The target is the toxin HigB-2 from Desulfovibrio sp.

Target sequence: MRFFKLRNFERFAIKEGIPDETLKDVVAQMEAGQINANLGGLVYKQRLARPGEGKSGGYRVLLFYRQGERVFFAFGFAKASMANISQKDLTILKEQAKVLMQQPEESLGIMLKNGIIIEI

Starting nanobody, numbered sequentially along the chain: EVQLQASGGGLVQAGGSLRLSCAASRSISSFLLMGWYRQAPGKQRELVASILSFGNAFYPDSVKGRFAISRDNAENTVYLQMNSLKPEDTAVYYCNTLVSGGEEFWGQGTQVTVSS

Backbone model:
Amino acid sequence: MRFFKLRNFERFAIKEGIPDETLKDVVAQMEAGQINANLGGLVYKQRLARPGEGKSGGYRVLLFYRQGERVFFAFGFAKASMANISQKDLTILKEQAKVLMQQPEESLGIMLKNGIIIEI
Amino acid sequence: EVQLQASGGGLVQAGGSLRLSCAASRSISSFLLMGWYRQAPGKQRELVASILSFGNAFYPDSVKGRFAISRDNAENTVYLQMNSLKPEDTAVYYCNTLVSGGEEFWGQGTQVTVSS
Repeated sequence: MRFFKLRNFERFAIKEGIPDETLKDVVAQMEAGQINANLGGLVYKQRLARPGEGKSGGYRVLLFYRQGERVFFAFGFAKASMANISQKDLTILKEQAKVLMQQPEESLGIMLKNGIIIEI
Repeated sequence: EVQLQASGGGLVQAGGSLRLSCAASRSISSFLLMGWYRQAPGKQRELVASILSFGNAFYPDSVKGRFAISRDNAENTVYLQMNSLKPEDTAVYYCNTLVSGGEEFWGQGTQVTVSS
């Protein structure tokens, strides 16, 4: 199982003080069948607790996930910041998920060296 | 096969601006990742900006806030807007692309010279 952050998500995670281990715990929960929202096209919205708060007071993360293979953390936001994802935005997210999930290991390696994605 | 042509370099005073262009021989909508690199005499080539096909961009700290990468799919061109230029930005600038499936292509360089 390989874990990636898109660069914009890395900026969010650093700003909010979210450790990589917390992100891996979200994926471990998903691997065990705990899916908060499956938005289709390998796009998921999951709850992420803030340090010292319960899941209801924390963050939401958008991630691209294929069970047993790969995850890309794409977008994070505080619970109060977004109620719903527009159909237009969801279509864009599904295209991003498709593009990233289709990449061979060689392409991922180049993207990692470039710094546009970060591996956990 | 992809051909990339970088242009727009030149001589500029410190504090000035330049806009570099990287024109592609085919639609850039098929490119996964595009980047700008620079190499000064006696230095290693270094990344200064990159952008994914869906718009995420990355900049190293040395240029962050001063440089901006953008795409124009209609013109098959990637741009690097360079503002607040410093003498240490003097280099040959190269563009490249990673096509989906792992193949990289590089353009010819364009010289940028920033005088004090």

All structures and binding effects described here are predicted by computation, and none has been measured in a laboratory.

The first mutant is L32M, in the binder's CDR1, where the leucine rests against the target's Q103 and M111. It is predicted to bind far more weakly than the starting design, which remains the parent, the best design so far. No reliable binding pose emerges. Methionine is also hydrophobic, but it is longer and more flexible, so shape may matter here as well as chemistry.

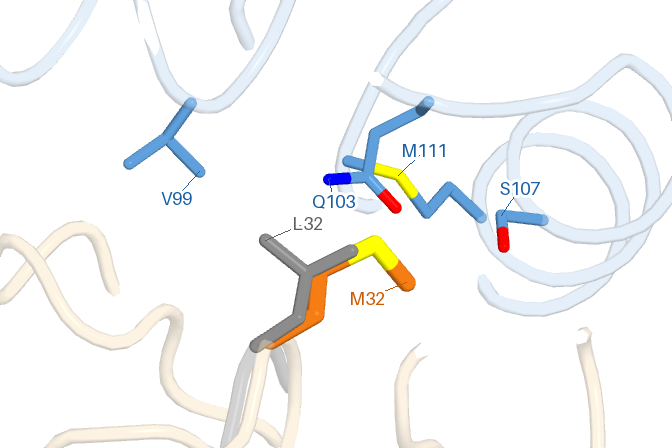
L32M laid onto the parent's pose near the target's V99, Q103, S107 and M111, with the old side chain gray, the new one orange and target residues blue. The close-ups each come from a single predicted structure, whose polar contacts are dashed; the text counts only contacts that most of the models share.

L52N changes a CDR2 leucine that lies against the target's I116. Predicted affinity is much lower, and the edit is dropped. The mutant's position on the target is uncertain. Asparagine is close to leucine in size, but its amide needs hydrogen-bond partners, which an isoleucine side chain cannot supply.

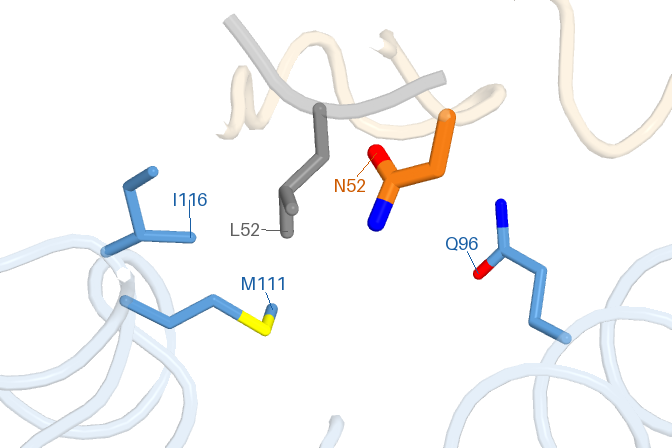
L52N beside the target's Q96, M111 and I116.

L32T/F58Y replaces the leucine that contacts target Q103 and M111, along with a CDR2 phenylalanine that lies on target R7 and G115. Predicted binding is about the same, so the parent stays. T32 keeps Q103 but loses M111, while Y58 keeps the old ring's partners and adds I116. A small, branched residue seems tolerable at 32, although a loss there could be masked by a gain at 58.

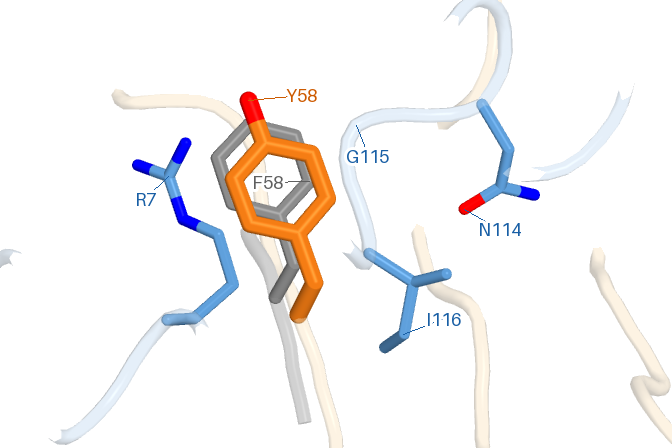
F58Y with the target's R7, N114, G115 and I116.

L32R/L33S alters neighboring CDR1 leucines. Both touch the target's M111, with L32 also reaching Q103 and L33 reaching N114 and I116. This is a far poorer predicted binder and is set aside. It has no dependable pose. A long, charged side chain and a small, polar one both seem ill suited to covering a methionine, but their effects cannot be separated.

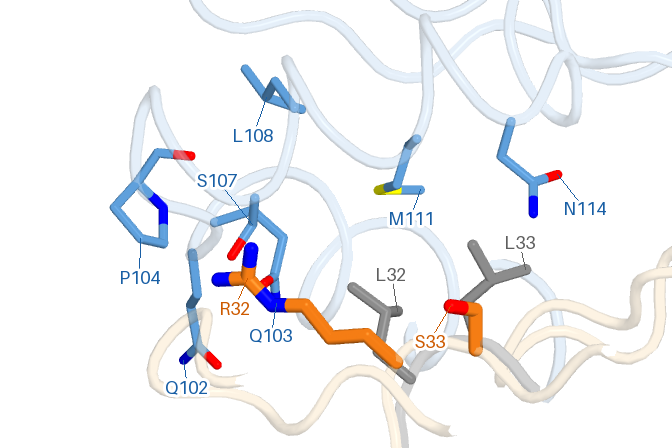
L32R/L33S laid onto the parent's pose, near target residues including Q103, S107, M111 and N114.

L33N/S100A removes the leucine over target M111, N114 and I116, and the CDR3 serine that hydrogen-bonds to target Q103. The pair is predicted to bind much more weakly and is not kept. The complex cannot be modelled with confidence. Asparagine puts a polar group on a largely hydrophobic patch, and alanine lacks serine's hydroxyl, so either edit could be responsible.

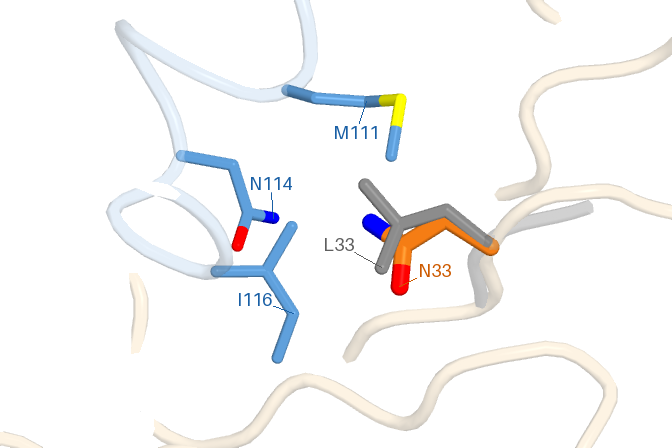
L33N placed on the parent's pose by the target's M111, N114 and I116.

L98V shortens a CDR3 leucine that sits against S107 and I110, on one face of a target helix. Predicted affinity is far lower, and the parent keeps L98. No trustworthy pose is found. Valine is only one carbon smaller, but it branches closer to the backbone and may not reach the surface that leucine covers.

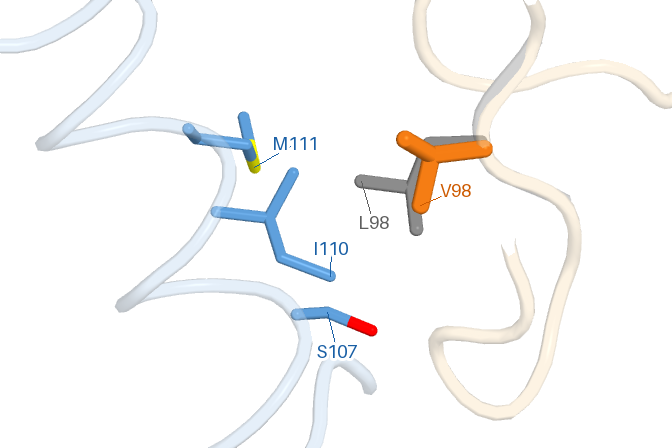
L98V laid onto the parent's pose near the target's S107, I110 and M111.

L52W/E104Y puts aromatic rings in place of the CDR2 leucine on target I116 and the CDR3 glutamate on target I110. The result is a much poorer predicted binder, and neither edit is carried forward. How it would sit on the target is unclear. Tryptophan may be too large for the space beside I116, though the tyrosine could also contribute.

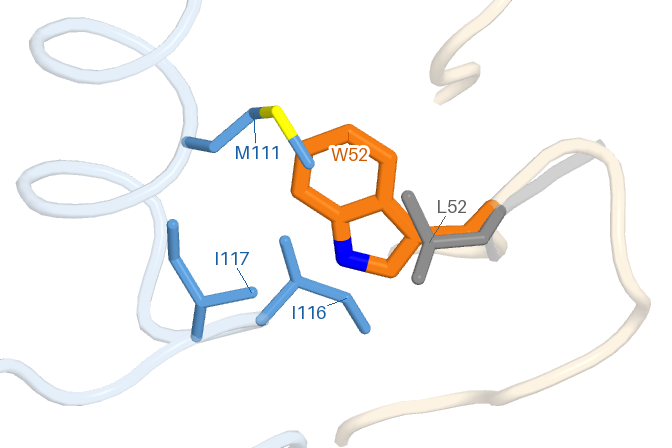
L52W placed on the parent's pose next to the target's M111, I116 and I117.

L98Y enlarges the binder leucine that meets the target's S107 and I110. It is predicted to bind far more weakly, leaving the parent unchanged. Again there is no reliable pose. With both valine and tyrosine disfavored, this position appears to need a side chain of about leucine's length and shape.

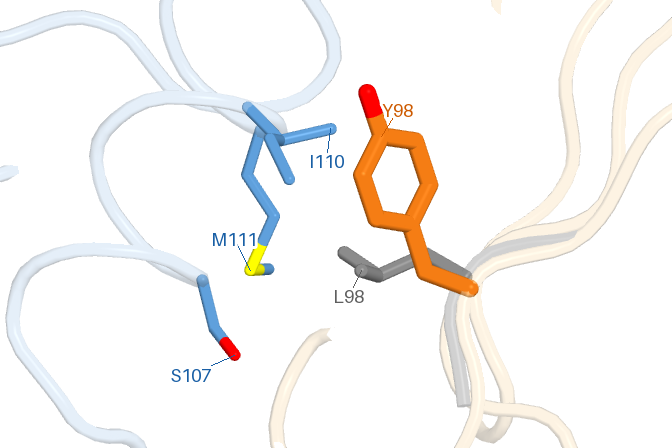
L98Y laid onto the parent's pose beside the target's S107, I110 and M111.

S50A takes the hydroxyl off a CDR2 serine that hydrogen-bonds to the target's N114. Predicted affinity is much lower, so the serine stays. The mutant cannot be placed on the target with any certainty. Since little else changes, the lost hydrogen bond is the likely cause: an amide enclosed in an interface is costly when it lacks a partner.

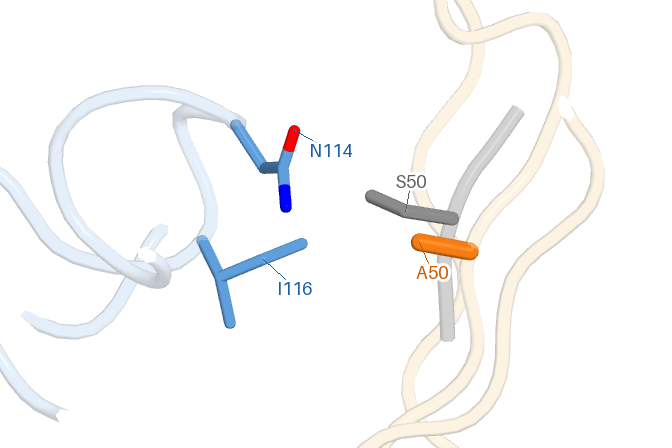
S50A with the target's N114 and I116.

L52F swaps the binder leucine on target I116 for another hydrophobic residue. This mutant is a far poorer predicted binder and is discarded. Its pose is also unresolved. Taken with L52N, it suggests that neither size nor hydrophobicity is enough alone, and that the site favors a compact aliphatic side chain.

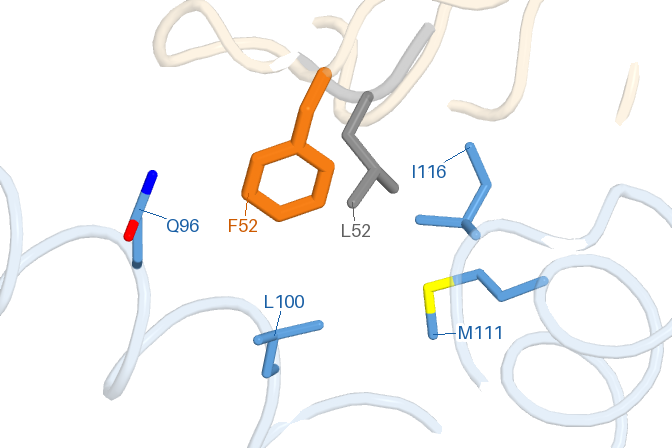
L52F among the target's Q96, L100, M111 and I116.

S53F/A57S edits two CDR2 residues at the fringe of the interface. The serine only grazes target V99, and the alanine brushes target R7, R11 and I116. The mutant is predicted to bind more tightly and becomes the parent. F53 now lies against Q96 and V99 on a target helix, while S57 remains as marginal as the alanine was. Nearby, the binder's F54 gains contact with target L6, and its N56 hydrogen-bonds to the backbone of target N8. The ring covering more of the helix is a plausible explanation, but neither edit is tested alone.

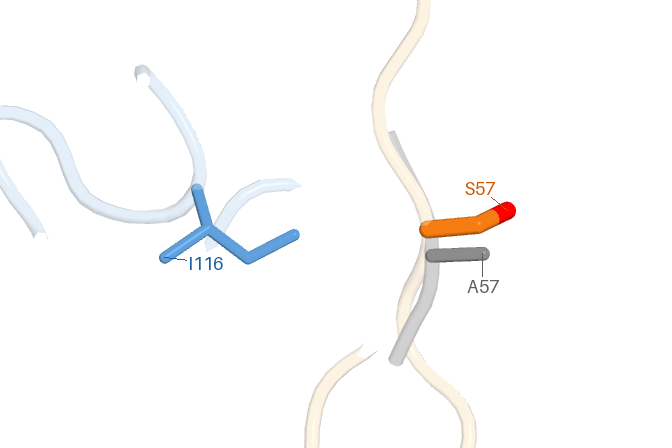
A57S near the target's I116.

F58Y now appears by itself, on a parent whose phenylalanine contacts target R7, N114, G115 and I116. Predicted affinity is essentially unchanged, and F58 is retained. The tyrosine stays on R7, G115 and I116 but loses N114. The ring probably does the useful work, with the hydroxyl adding no net benefit.

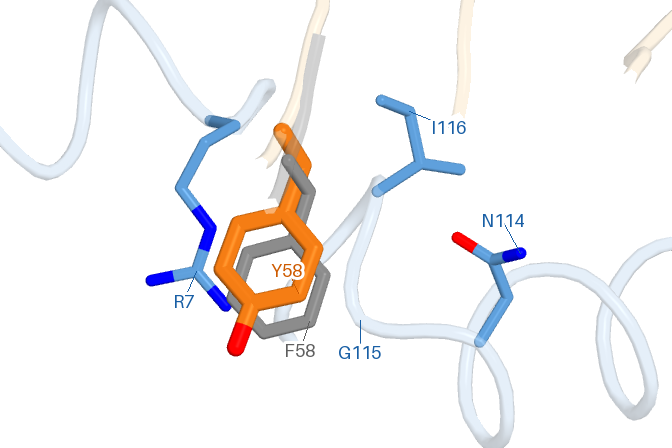
F58Y alongside the target's R7, N114, G115 and I116.

N56D gives a negative charge to the CDR2 residue that touches target N8 and hydrogen-bonds to its backbone. This is a better predicted binder, and it takes over as the parent. D56 lies against both R7 and N8, hydrogen-bonds to their backbone and forms a salt bridge with target R11. The binder's framework residue Y37 also gains a hydrogen bond to target N114. R7 and N8 lie at the start of a helix, where backbone NH groups are typically unpaired, so a carboxylate probably suits the spot, especially with arginines nearby.

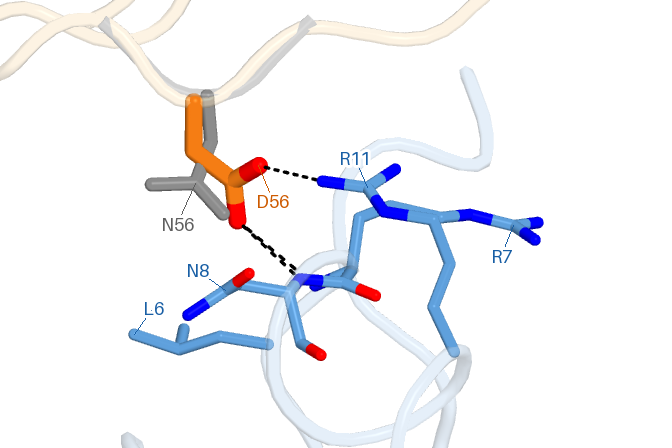
N56D with the target's L6, R7, N8 and R11.

F54T trades a CDR2 ring that spans target L6, Q96 and L100 for a small, polar residue. Predicted affinity is higher, and the edit joins the parent. T54 touches only Q96, but the binder's F53 now reaches L100 and its D56 reaches L6. D56 loses its packing against R7 and the salt bridge to R11, while keeping its backbone hydrogen bonds. Removing the ring may let the loop settle so that its neighbors cover the same surface. The salt bridge, it seems, is dispensable.

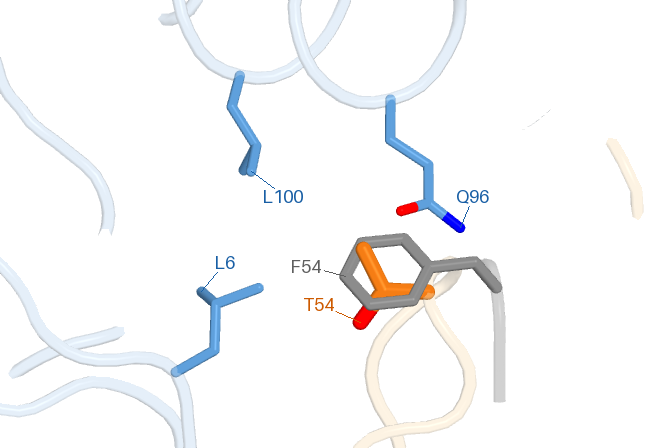
F54T near the target's L6, Q96 and L100.

L33F enlarges the CDR1 leucine that contacts the target's M111, N114 and I116. The mutant is predicted to bind more weakly, so L33 stays. The ring keeps M111 and N114 and picks up I110, but it loses I116. Phenylalanine preserves the hydrophobic character, yet apparently fits this patch less well than leucine.

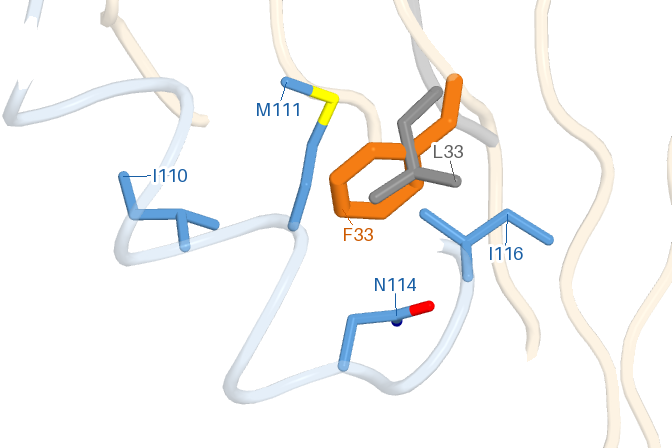
L33F among the target's I110, M111, N114 and I116.

T54V/D56S replaces the threonine on target Q96 and the aspartate that touches target L6 and N8 and bonds to the backbone of R7 and N8. Predicted affinity is far lower, and the parent stands. V54 contacts I92 and Q96 and uses its backbone to hydrogen-bond to Q96, while S56 is left bonding to N8 alone. Binder Y37 loses its bond to target N114, and binder F58 comes off target I116. Losing the carboxylate at the start of the helix is a plausible cause, though the valine may share the blame.

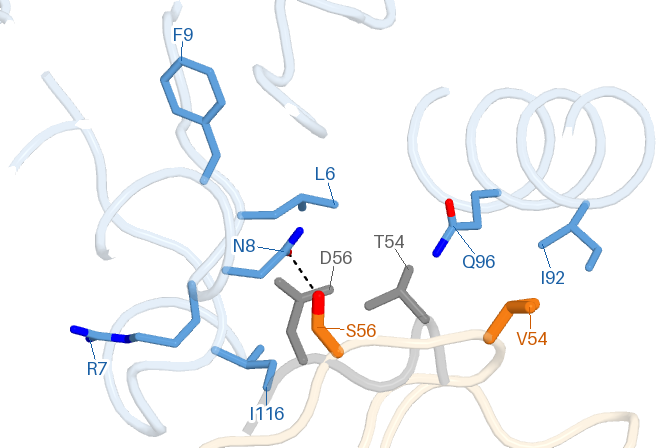
T54V/D56S near target residues including L6, R7, N8, I92 and Q96.

L32Y puts a large ring in place of the CDR1 leucine on target Q103 and M111. It is a much poorer predicted binder and is not adopted. Y32 touches V99 and Q103 but leaves M111, and the binder's S100 loses its hydrogen bond to Q103. T32 also gave up M111, in a mutant with little predicted change, so that loss is unlikely to be the whole reason. More likely, a side chain longer than leucine disturbs the arrangement around Q103, which would also fit the methionine and arginine mutants.

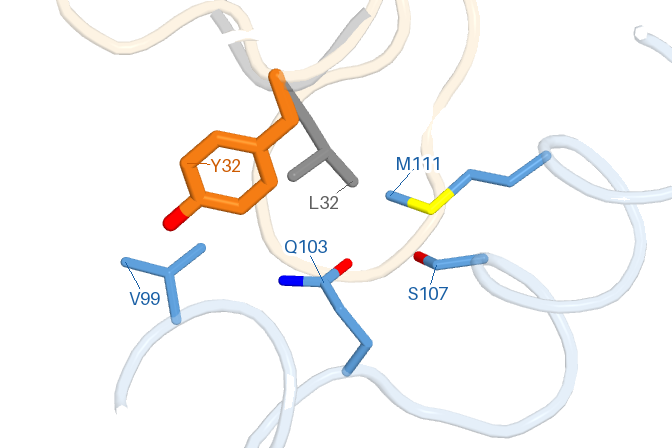
L32Y with the target's V99, Q103, S107 and M111.

L33Q/D56Q places glutamine at both the leucine covering target M111, N114 and I116 and the aspartate bonded to the backbone of target R7 and N8. The mutant is predicted to bind far more weakly, and the parent is kept. Q33 makes only glancing contact with I116, and Q56 rests on N8 without the backbone hydrogen bonds. Binder S50 also loses its bond to N114, and binder F58 its contact with I116. Hydrophobic packing and polar anchoring are both diminished, and the share of each edit is unknown.

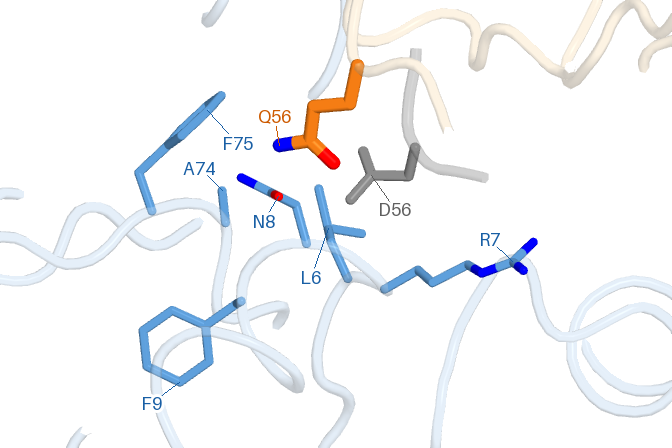
L33Q/D56Q, showing D56Q near target residues including L6, R7, N8 and F9.

The best design overall carries S53F/F54T/N56D/A57S, all in CDR2. It is predicted to bind far more tightly than the starting nanobody, and its interface is modelled with confidence.

Final sequence: EVQLQASGGGLVQAGGSLRLSCAASRSISSFLLMGWYRQAPGKQRELVASILFTGDSFYPDSVKGRFAISRDNAENTVYLQMNSLKPEDTAVYYCNTLVSGGEEFWGQGTQVTVSS

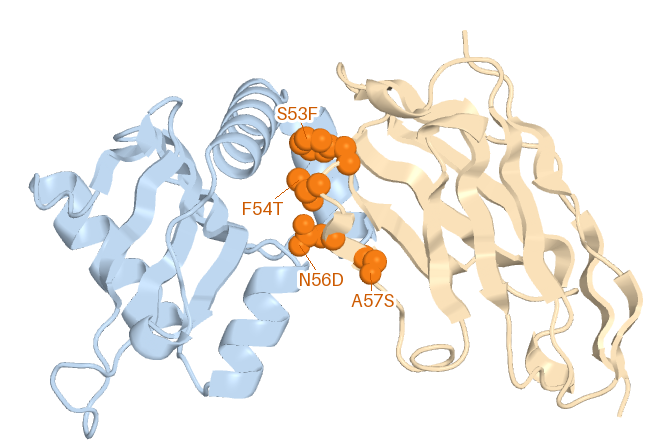
The whole final complex, with the target pale blue, the binder pale orange and the side chains that differ from the start as orange spheres.

Against this target, the predictions favor closely fitting leucines over the stretch from Q103 to I116. Binder L32 covers Q103 and M111, L33 covers M111, N114 and I116, L52 meets I116, and L98 meets S107 and I110. Aromatic rings are best avoided at all four positions, as are polar residues at 33 and 52 and a shorter valine at 98. Position 32 may accept threonine, but longer side chains are disfavored.

Around these leucines, the favored design supplies polar partners. Target N114 hydrogen-bonds to binder S50, whose hydroxyl should be kept, and to Y37, with framework L47 alongside. In CDR3, S100 bonds to target Q103, the backbone of G102 bonds to target S107, and E104 lies on target I110, although none of these is tested alone.

The predicted gains come from the rest of CDR2. The favored arrangement has F53 on the target's Q96, V99 and L100, with a small threonine at 54 in place of another ring. Aspartate at 56 binds the backbone of target R7 and N8, and does better there than asparagine or the mutants carrying serine or glutamine. S57, which arrives together with F53, makes a backbone hydrogen bond to target R11 in the final model. At 58, either phenylalanine or tyrosine can provide the ring that lies over the target's R7, G115 and I116.